Designing a minibinder against an FCB group recombinase

The target, a recombinase from the FCB group or possibly one domain of it: MNDKEYELWKKTVEKIVSENKTILEEFEFWLQTKKLSIKTINNHIFNIDFFINDYLVRYEPIKAKDGAYEIGSFLGDFYIRKAMWASKSSLMENIVSFKKFYTFMVEANKTNIADFHEMKEIIKNEREEWFNSLEQFDSLAFDYEIDKFNKL

The starting binder, 89 residues long: MLSPEEILERVEELDRAFRNPDSSRAYERRLMERVFRNPELLIASLLYFRERDPSLARFMLRAYLMYKEGDYDLDYVVDAVVSFVEENR

A model of the two together, with the target as the first chain:
């Protein structure tokens, strides 16, 4: 990637991140109408912020409205490897956050309902694999560090 | 070089600090930094907490991996662990 391509990419990312800020503010307002605790609302906002701003723009930038089908690569790989706080419970919470966020996006006419239905099918078919992958990643990392120390 | 007894004493000191709501953040940070800087203390802490506080053991492991890979510096991962402990206290 040459300097001109990098600067264009950077400007594209900056524009999407700016748009994402507005989307998150609207999503937070939408969540406030749902009789949720402040803590729960903040958790959903955090989960979606990490997805749309840390994952979707990391490589080839993807807008939040086009992100529904990225849930499998996010929760099944990136989240497991790159979220310090990743756990079975936080992964389950992310699934809830995705369902709420893309419900909001469909209601706001930002994401088509076909993408939302596909996302739900991905969740149904793959969520057990995501939990197994999370457990396997942590177990192997634990064993590796212990084995590496024992060989010193 | 620390003896097995000295290692256990330091791990138990960390555990006591983390369970005590009156511990200062600066003290907790200092103890956690000491653990991350010493592989023997880190491994001992992971094994100790795996049986006593599995969520903390997982968080420590993940924080250490991201520090080793250069994703975050030492101050950041120390703060992250201390914040995790204080939020779950």
């Amino acid at each position: 990637m040459n300097d001109k391509e990098y600067e264009l990419w950077k400007k594209t990312v900056e524009k999407i991140v700016s748009e994402n800020k507005t989307i998150l503010e609207e999503f937070e307002f939408w969540l406030q109408t749902k009789k949720l605790s402040i803590k729960t609302i903040n958790n959903h906002i955090f989960n979606i912020d990490f997805f749309i701003n840390d994952y979707l723009v990391r490589y080839e930038p993807i807008k939040a409205k086009d992100g529904a089908y990225e849930i499998g690569s996010f929760l099944g790989d990136f989240y497991i490897r790159k979220a310090m706080w990743a756990s079975k419970s936080s992964l389950m919470e992310n699934i809830v956050s995705f369902k709420k966020f893309y419900t909001f996006m469909v209601e706001a006419n930002k994401t088509n309902i076909a993408d939302f239905h596909e996302m739900k099918e991905i969740i149904k078919n793959e969520r057990e694999e995501w939990f197994n992958s999370l457990e396997q990643f942590d177990s192997l990392a634990f064993d590796y560090e212990i084995d590496k120390f024992n060989k010193l | 070089m620390l003896s097995p007894e000295e290692i256990l004493e330091r791990v138990e000191e960390l555990d006591r600090a983390f369970r005590n709501p009156d511990s200062s953040r600066a003290y907790e940070r200092r103890l956690m930094e000491r653990v991350f800087r010493n592989p023997e203390l880190l491994i001992a802490s992971l094994l100790y907490f795996r049986e006593r506080d599995p969520s903390l053991a997982r968080f420590m492991l993940r924080a250490y991996l991201m520090y080793k890979e250069g994703d975050y510096d030492l101050d950041y991962v120390v703060d992250a662990v201390v914040s995790f402990v204080e939020e779950n206290r």

The site comprises the target's helical residues Y79 to K82, a loop from A83 to S87, and a helical stretch from L134 to F149. The binder faces it mainly with helices 3 and 4. All structures and outcomes here come from computation; none was measured in an experiment.

Each step is built on the current lead and compared with it. Changes always refer to binder residues.

Step 1. What does F59K do in helix 4?

Prediction: The variant scores below the starting design. F59 rests against the target's M84 and W85, which lysine only grazes. This nonpolar patch probably prefers a ring to a flexible, charged chain.

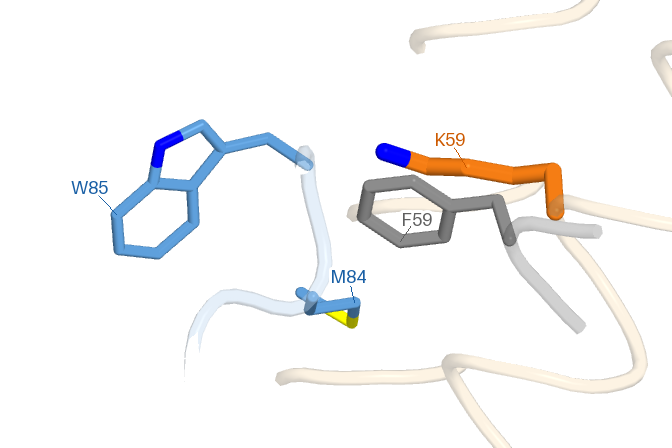
F59K beside target M84 and W85, with the old side chain gray, the new one orange and target residues blue. Dashes in these pictures mark polar contacts in a single prediction; the text goes by what most predictions agree on, which may be fewer bonds.

Step 2. How does L61F fare in the same helix?

Prediction: Binding is less likely, by the model. Phenylalanine keeps leucine's contacts with target A141 and F142 and adds E145, but the binder's Y64 loses E145 and its R62 loses F137. The larger ring may crowd its neighbors.

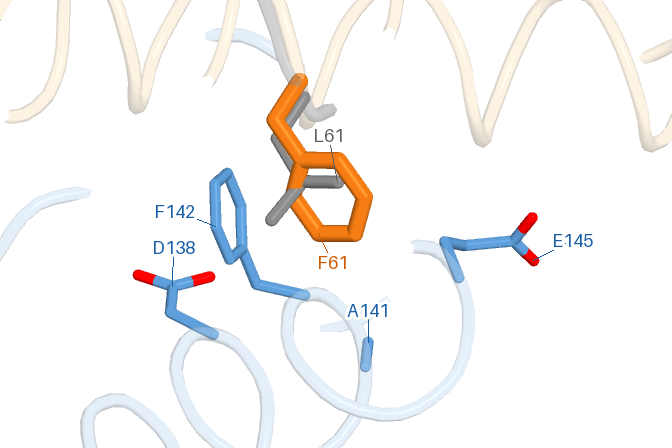
L61F with target D138, A141, F142 and E145.

Step 3. What comes of P39Y+R62H+Y64R?

Prediction: Predicted affinity falls. Y39 gains hydrogen bonds to target E145, and R64 forms a salt bridge with it, though near the like-charged K148. H62 gives up arginine's hydrogen bonds to the backbone of target I80, A83 and A86, and its salt bridge with D138 becomes a hydrogen bond. Those losses may outweigh the gains, but the changes cannot be judged separately.

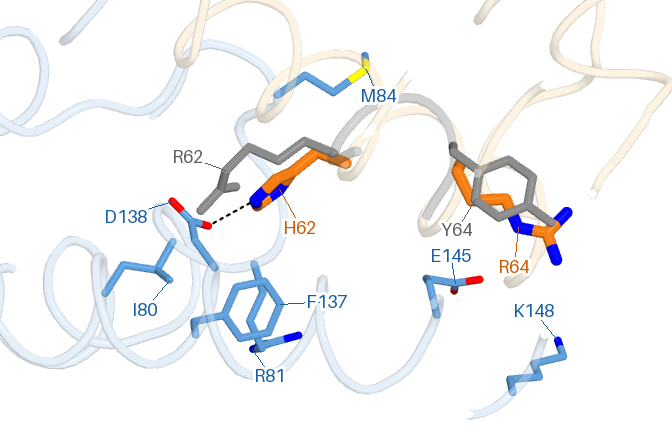
R62H and Y64R with target I80, M84, D138, E145 and K148.

Step 4. And R62L+M66V+K68Q, all in helix 4?

Prediction: This combination scores below the current lead. L62 still touches target M84 and F137, but its side chain cannot form hydrogen bonds or salt bridges. V66 loses M84, and Q68 drops the salt bridge to E145. Any of these could contribute.

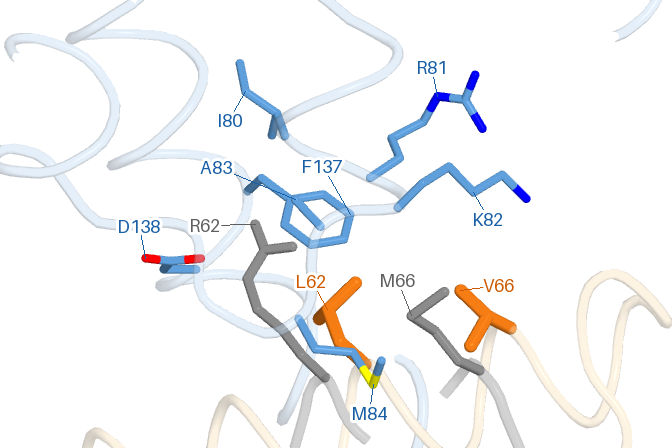
R62L and M66V with target K82, M84, F137 and D138.

Step 5. What happens with R62E alone?

Prediction: Predicted affinity falls sharply, and the model cannot place the binder reliably. Glutamate would likely repel target D138 and cannot donate arginine's hydrogen bonds to the backbone.

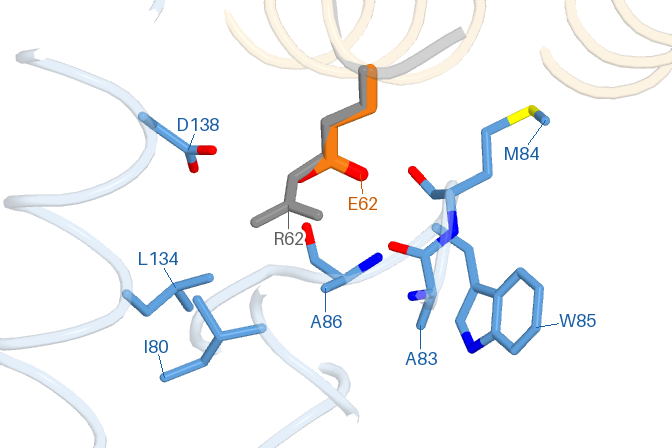
R62E, laid onto the earlier design's pose, with target I80, A83, A86 and D138.

Step 6. What is the effect of I43F+A63L+M66T?

Prediction: The design scores far below the current lead, with no trustworthy binding arrangement. In the lead, I43 meets target E145, I146 and F149, while A63 and M66 flank M84. Extra bulk at 43 or 63 might not fit, and threonine might cover M84 poorly, but the cause is unresolved.

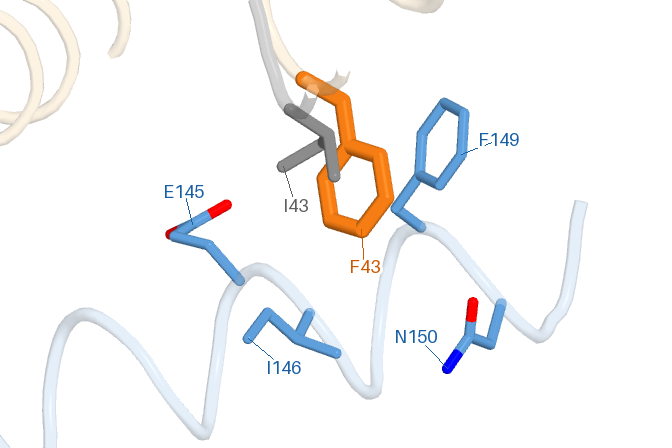
I43F near target E145, I146 and F149.

Step 7. How does V77L do in helix 5?

Prediction: It is less likely to bind, by the model. Leucine reaches target M84, which valine only brushes, but the binder's Y72 loses its own contact there. One side chain seems to displace another.

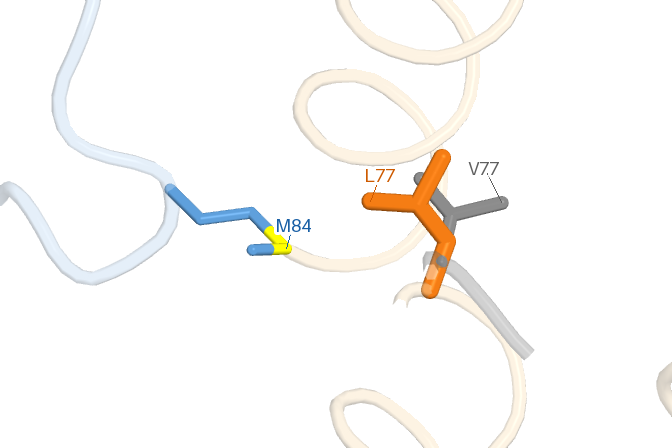
V77L beside target M84.

Step 8. What follows from R62E+D71K+Y72N?

Prediction: The model rates binding far less likely and finds no dependable pose. R62E has a similarly large effect alone, so the loop changes cannot be assessed. In principle, K71 would replace a salt bridge to target K82 with repulsion, and N72 would offer M84 less surface.

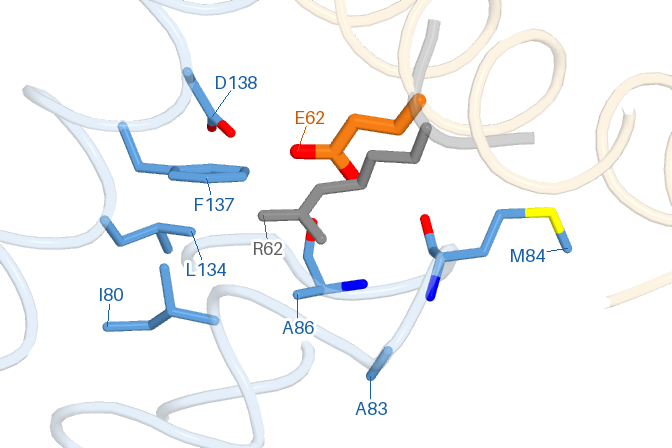
R62E with target I80, A83, A86 and D138.

Step 9. What about V77A?

Prediction: Predicted affinity holds about steady. Alanine, like valine, hardly meets target M84, suggesting that this position adds little. Salt bridges from the binder's R58 and K68 disappear as other contacts form, with no evident net cost.

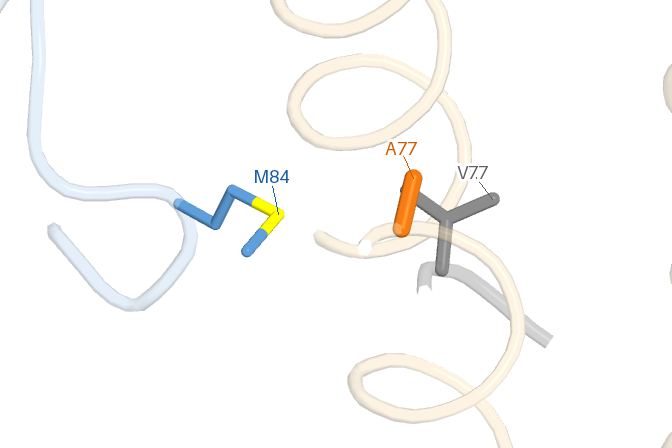
V77A beside target M84.

Step 10. Where does P39W+L46M+Y72F land?

Prediction: It scores about level with the current lead, which stays. W39 hydrogen bonds to target E145 and lies against K148, F149 and L152, far beyond proline's light touch on F149. M46 and F72 preserve contacts with F142 and M84, respectively. Losses at the binder's I43, R62 and L65 may offset the added surface.

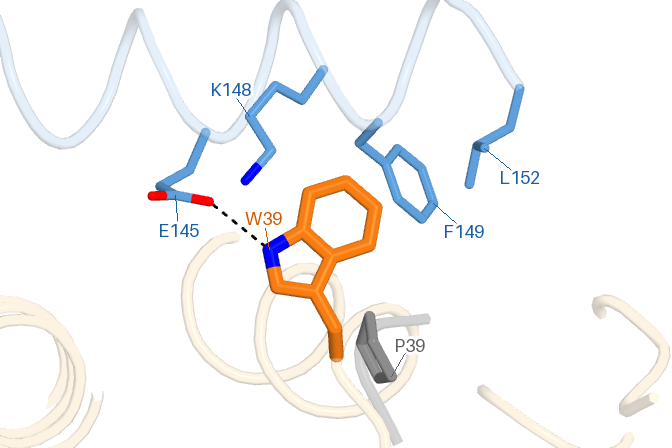
P39W with target E145, K148, F149 and L152.

Step 11. What does R62Y+Y72F+A80M bring?

Prediction: Predicted affinity drops. Y62 hydrogen bonds to target D138 but lacks arginine's charge and backbone bonds. M80 keeps alanine's contact with target M84, while F72 slips away from it. Losing arginine is a plausible cause, though not isolated here.

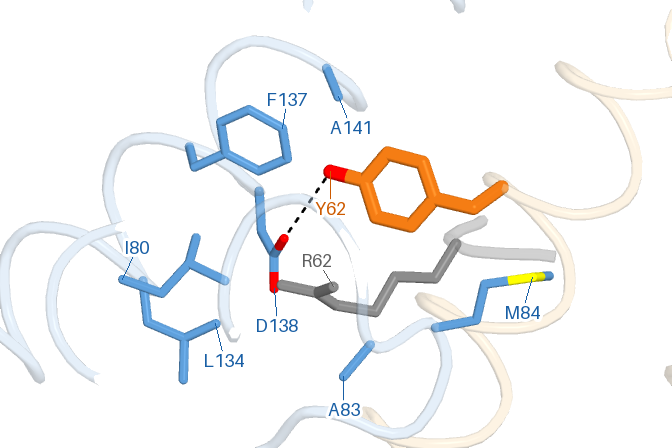
R62Y with target I80, A83, M84, F137 and D138.

Step 12. How does I43V fare in helix 3?

Prediction: It scores above the starting design and becomes the current lead. Valine keeps target I146 and F149 but no longer touches E145, and the binder's K68 also loses its salt bridge to E145. A smaller side chain may sit more comfortably, though the contacts alone do not explain the gain.

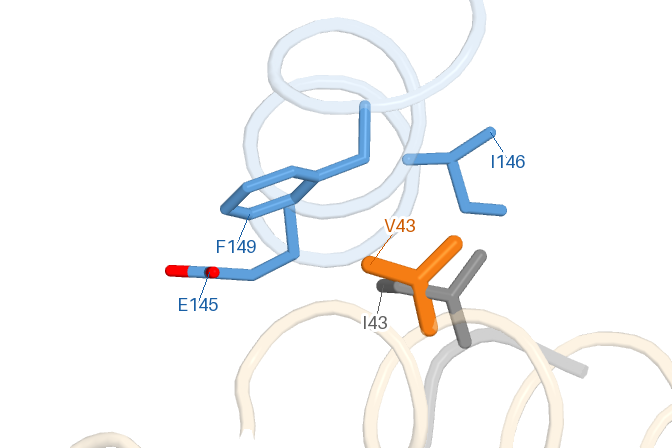
I43V with target E145, I146 and F149.

Step 13. What does L42Y do next door?

Prediction: Binding is about as likely as before, by the model, so the change is not kept. Leucine has no lasting target contact, whereas tyrosine hydrogen bonds to E145 and meets F149. The binder's Y64 loses E145, so this may be an even trade.

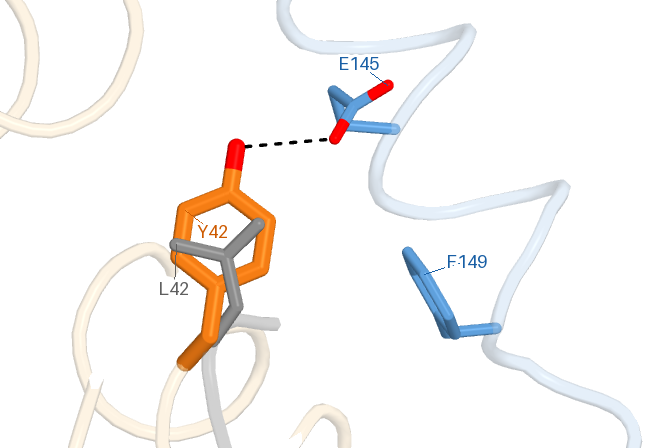
L42Y with target E145 and F149.

Step 14. What results from M60I+M66L+Y76Q?

Prediction: Predicted affinity rises, and all three changes join I43V in the current lead. L66 keeps methionine's contacts with target K82 and M84. Position 60 stays off the target, Q76 gives up a faint touch on M84, and the binder's K68 regains its salt bridge to E145. The benefit could lie within the binder's own fold, but no single change can be credited.

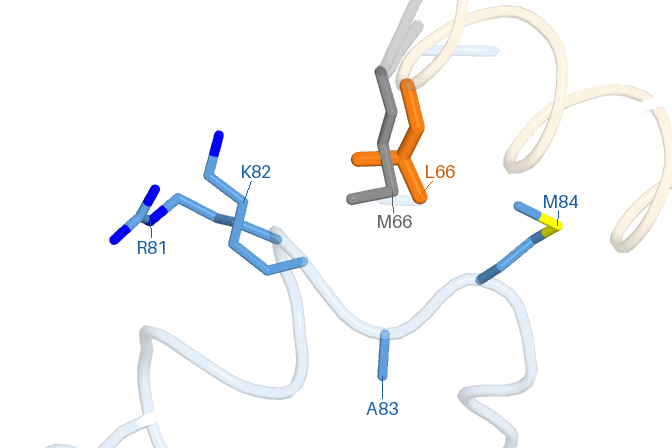
M66L with target K82, A83 and M84.

Step 15. How does E40N+R50T+D71Q compare?

Prediction: It scores below the current lead. N40 meets target F149 more closely, T50 remains marginal, and Q71 loses aspartate's salt bridge to K82. The binder's L46 and A57 also leave F142. Either the lost charge pairing or the thinner packing could be responsible.

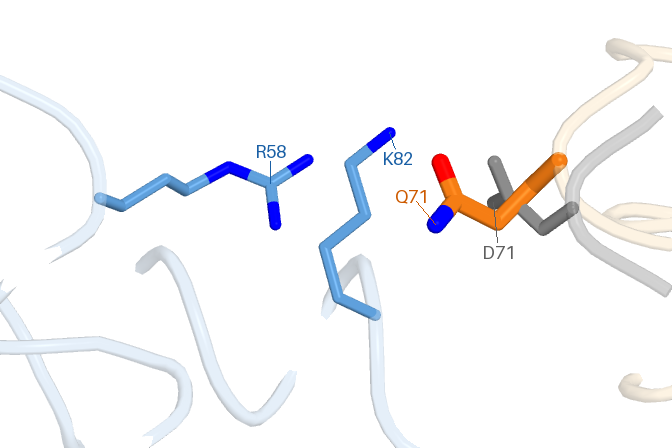
D71Q with target R58 and K82.

The best design overall carries I43V+M60I+M66L+Y76Q. It scores far above the start, and its interface is modelled with confidence.

Its sequence: MLSPEEILERVEELDRAFRNPDSSRAYERRLMERVFRNPELLVASLLYFRERDPSLARFILRAYLLYKEGDYDLDQVVDAVVSFVEENR

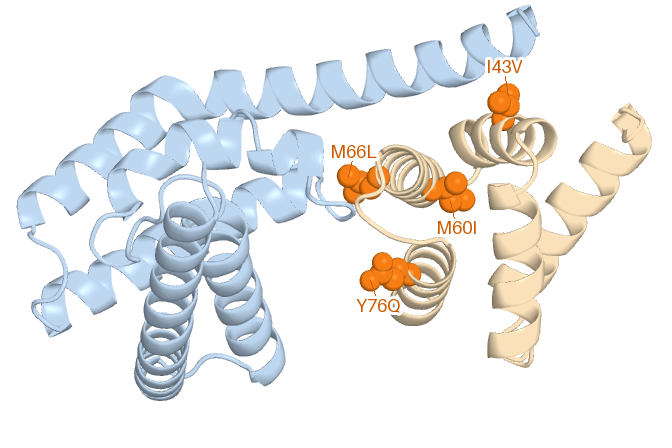
The final complex, with the target pale blue, the binder pale orange and side chains that differ from the start as orange spheres.

What does this target want from a binder?

The predictions favor arginine at binder position 62, where it pairs with target D138 and hydrogen bonds to the backbone of I80 and A83. Every design replacing it scores lower. Around target M84, they favor nonpolar cover from F59, A63, L66, Y72 and A80. Along the target helix, the best design sets leucines at 46, 47, 61 and 65 and valine at 43 against F137, F142, I146 and F149. At the edges, its E69 and D71 pair with target K82, and its K68 with E145, though that last bridge appears dispensable.

The predictions argue against an acid at 62, lysine at 59, and extra bulk such as phenylalanine at 61 or leucine at 77. Aromatic residues at 39 or 42 add contacts but bring no predicted gain in the designs tried.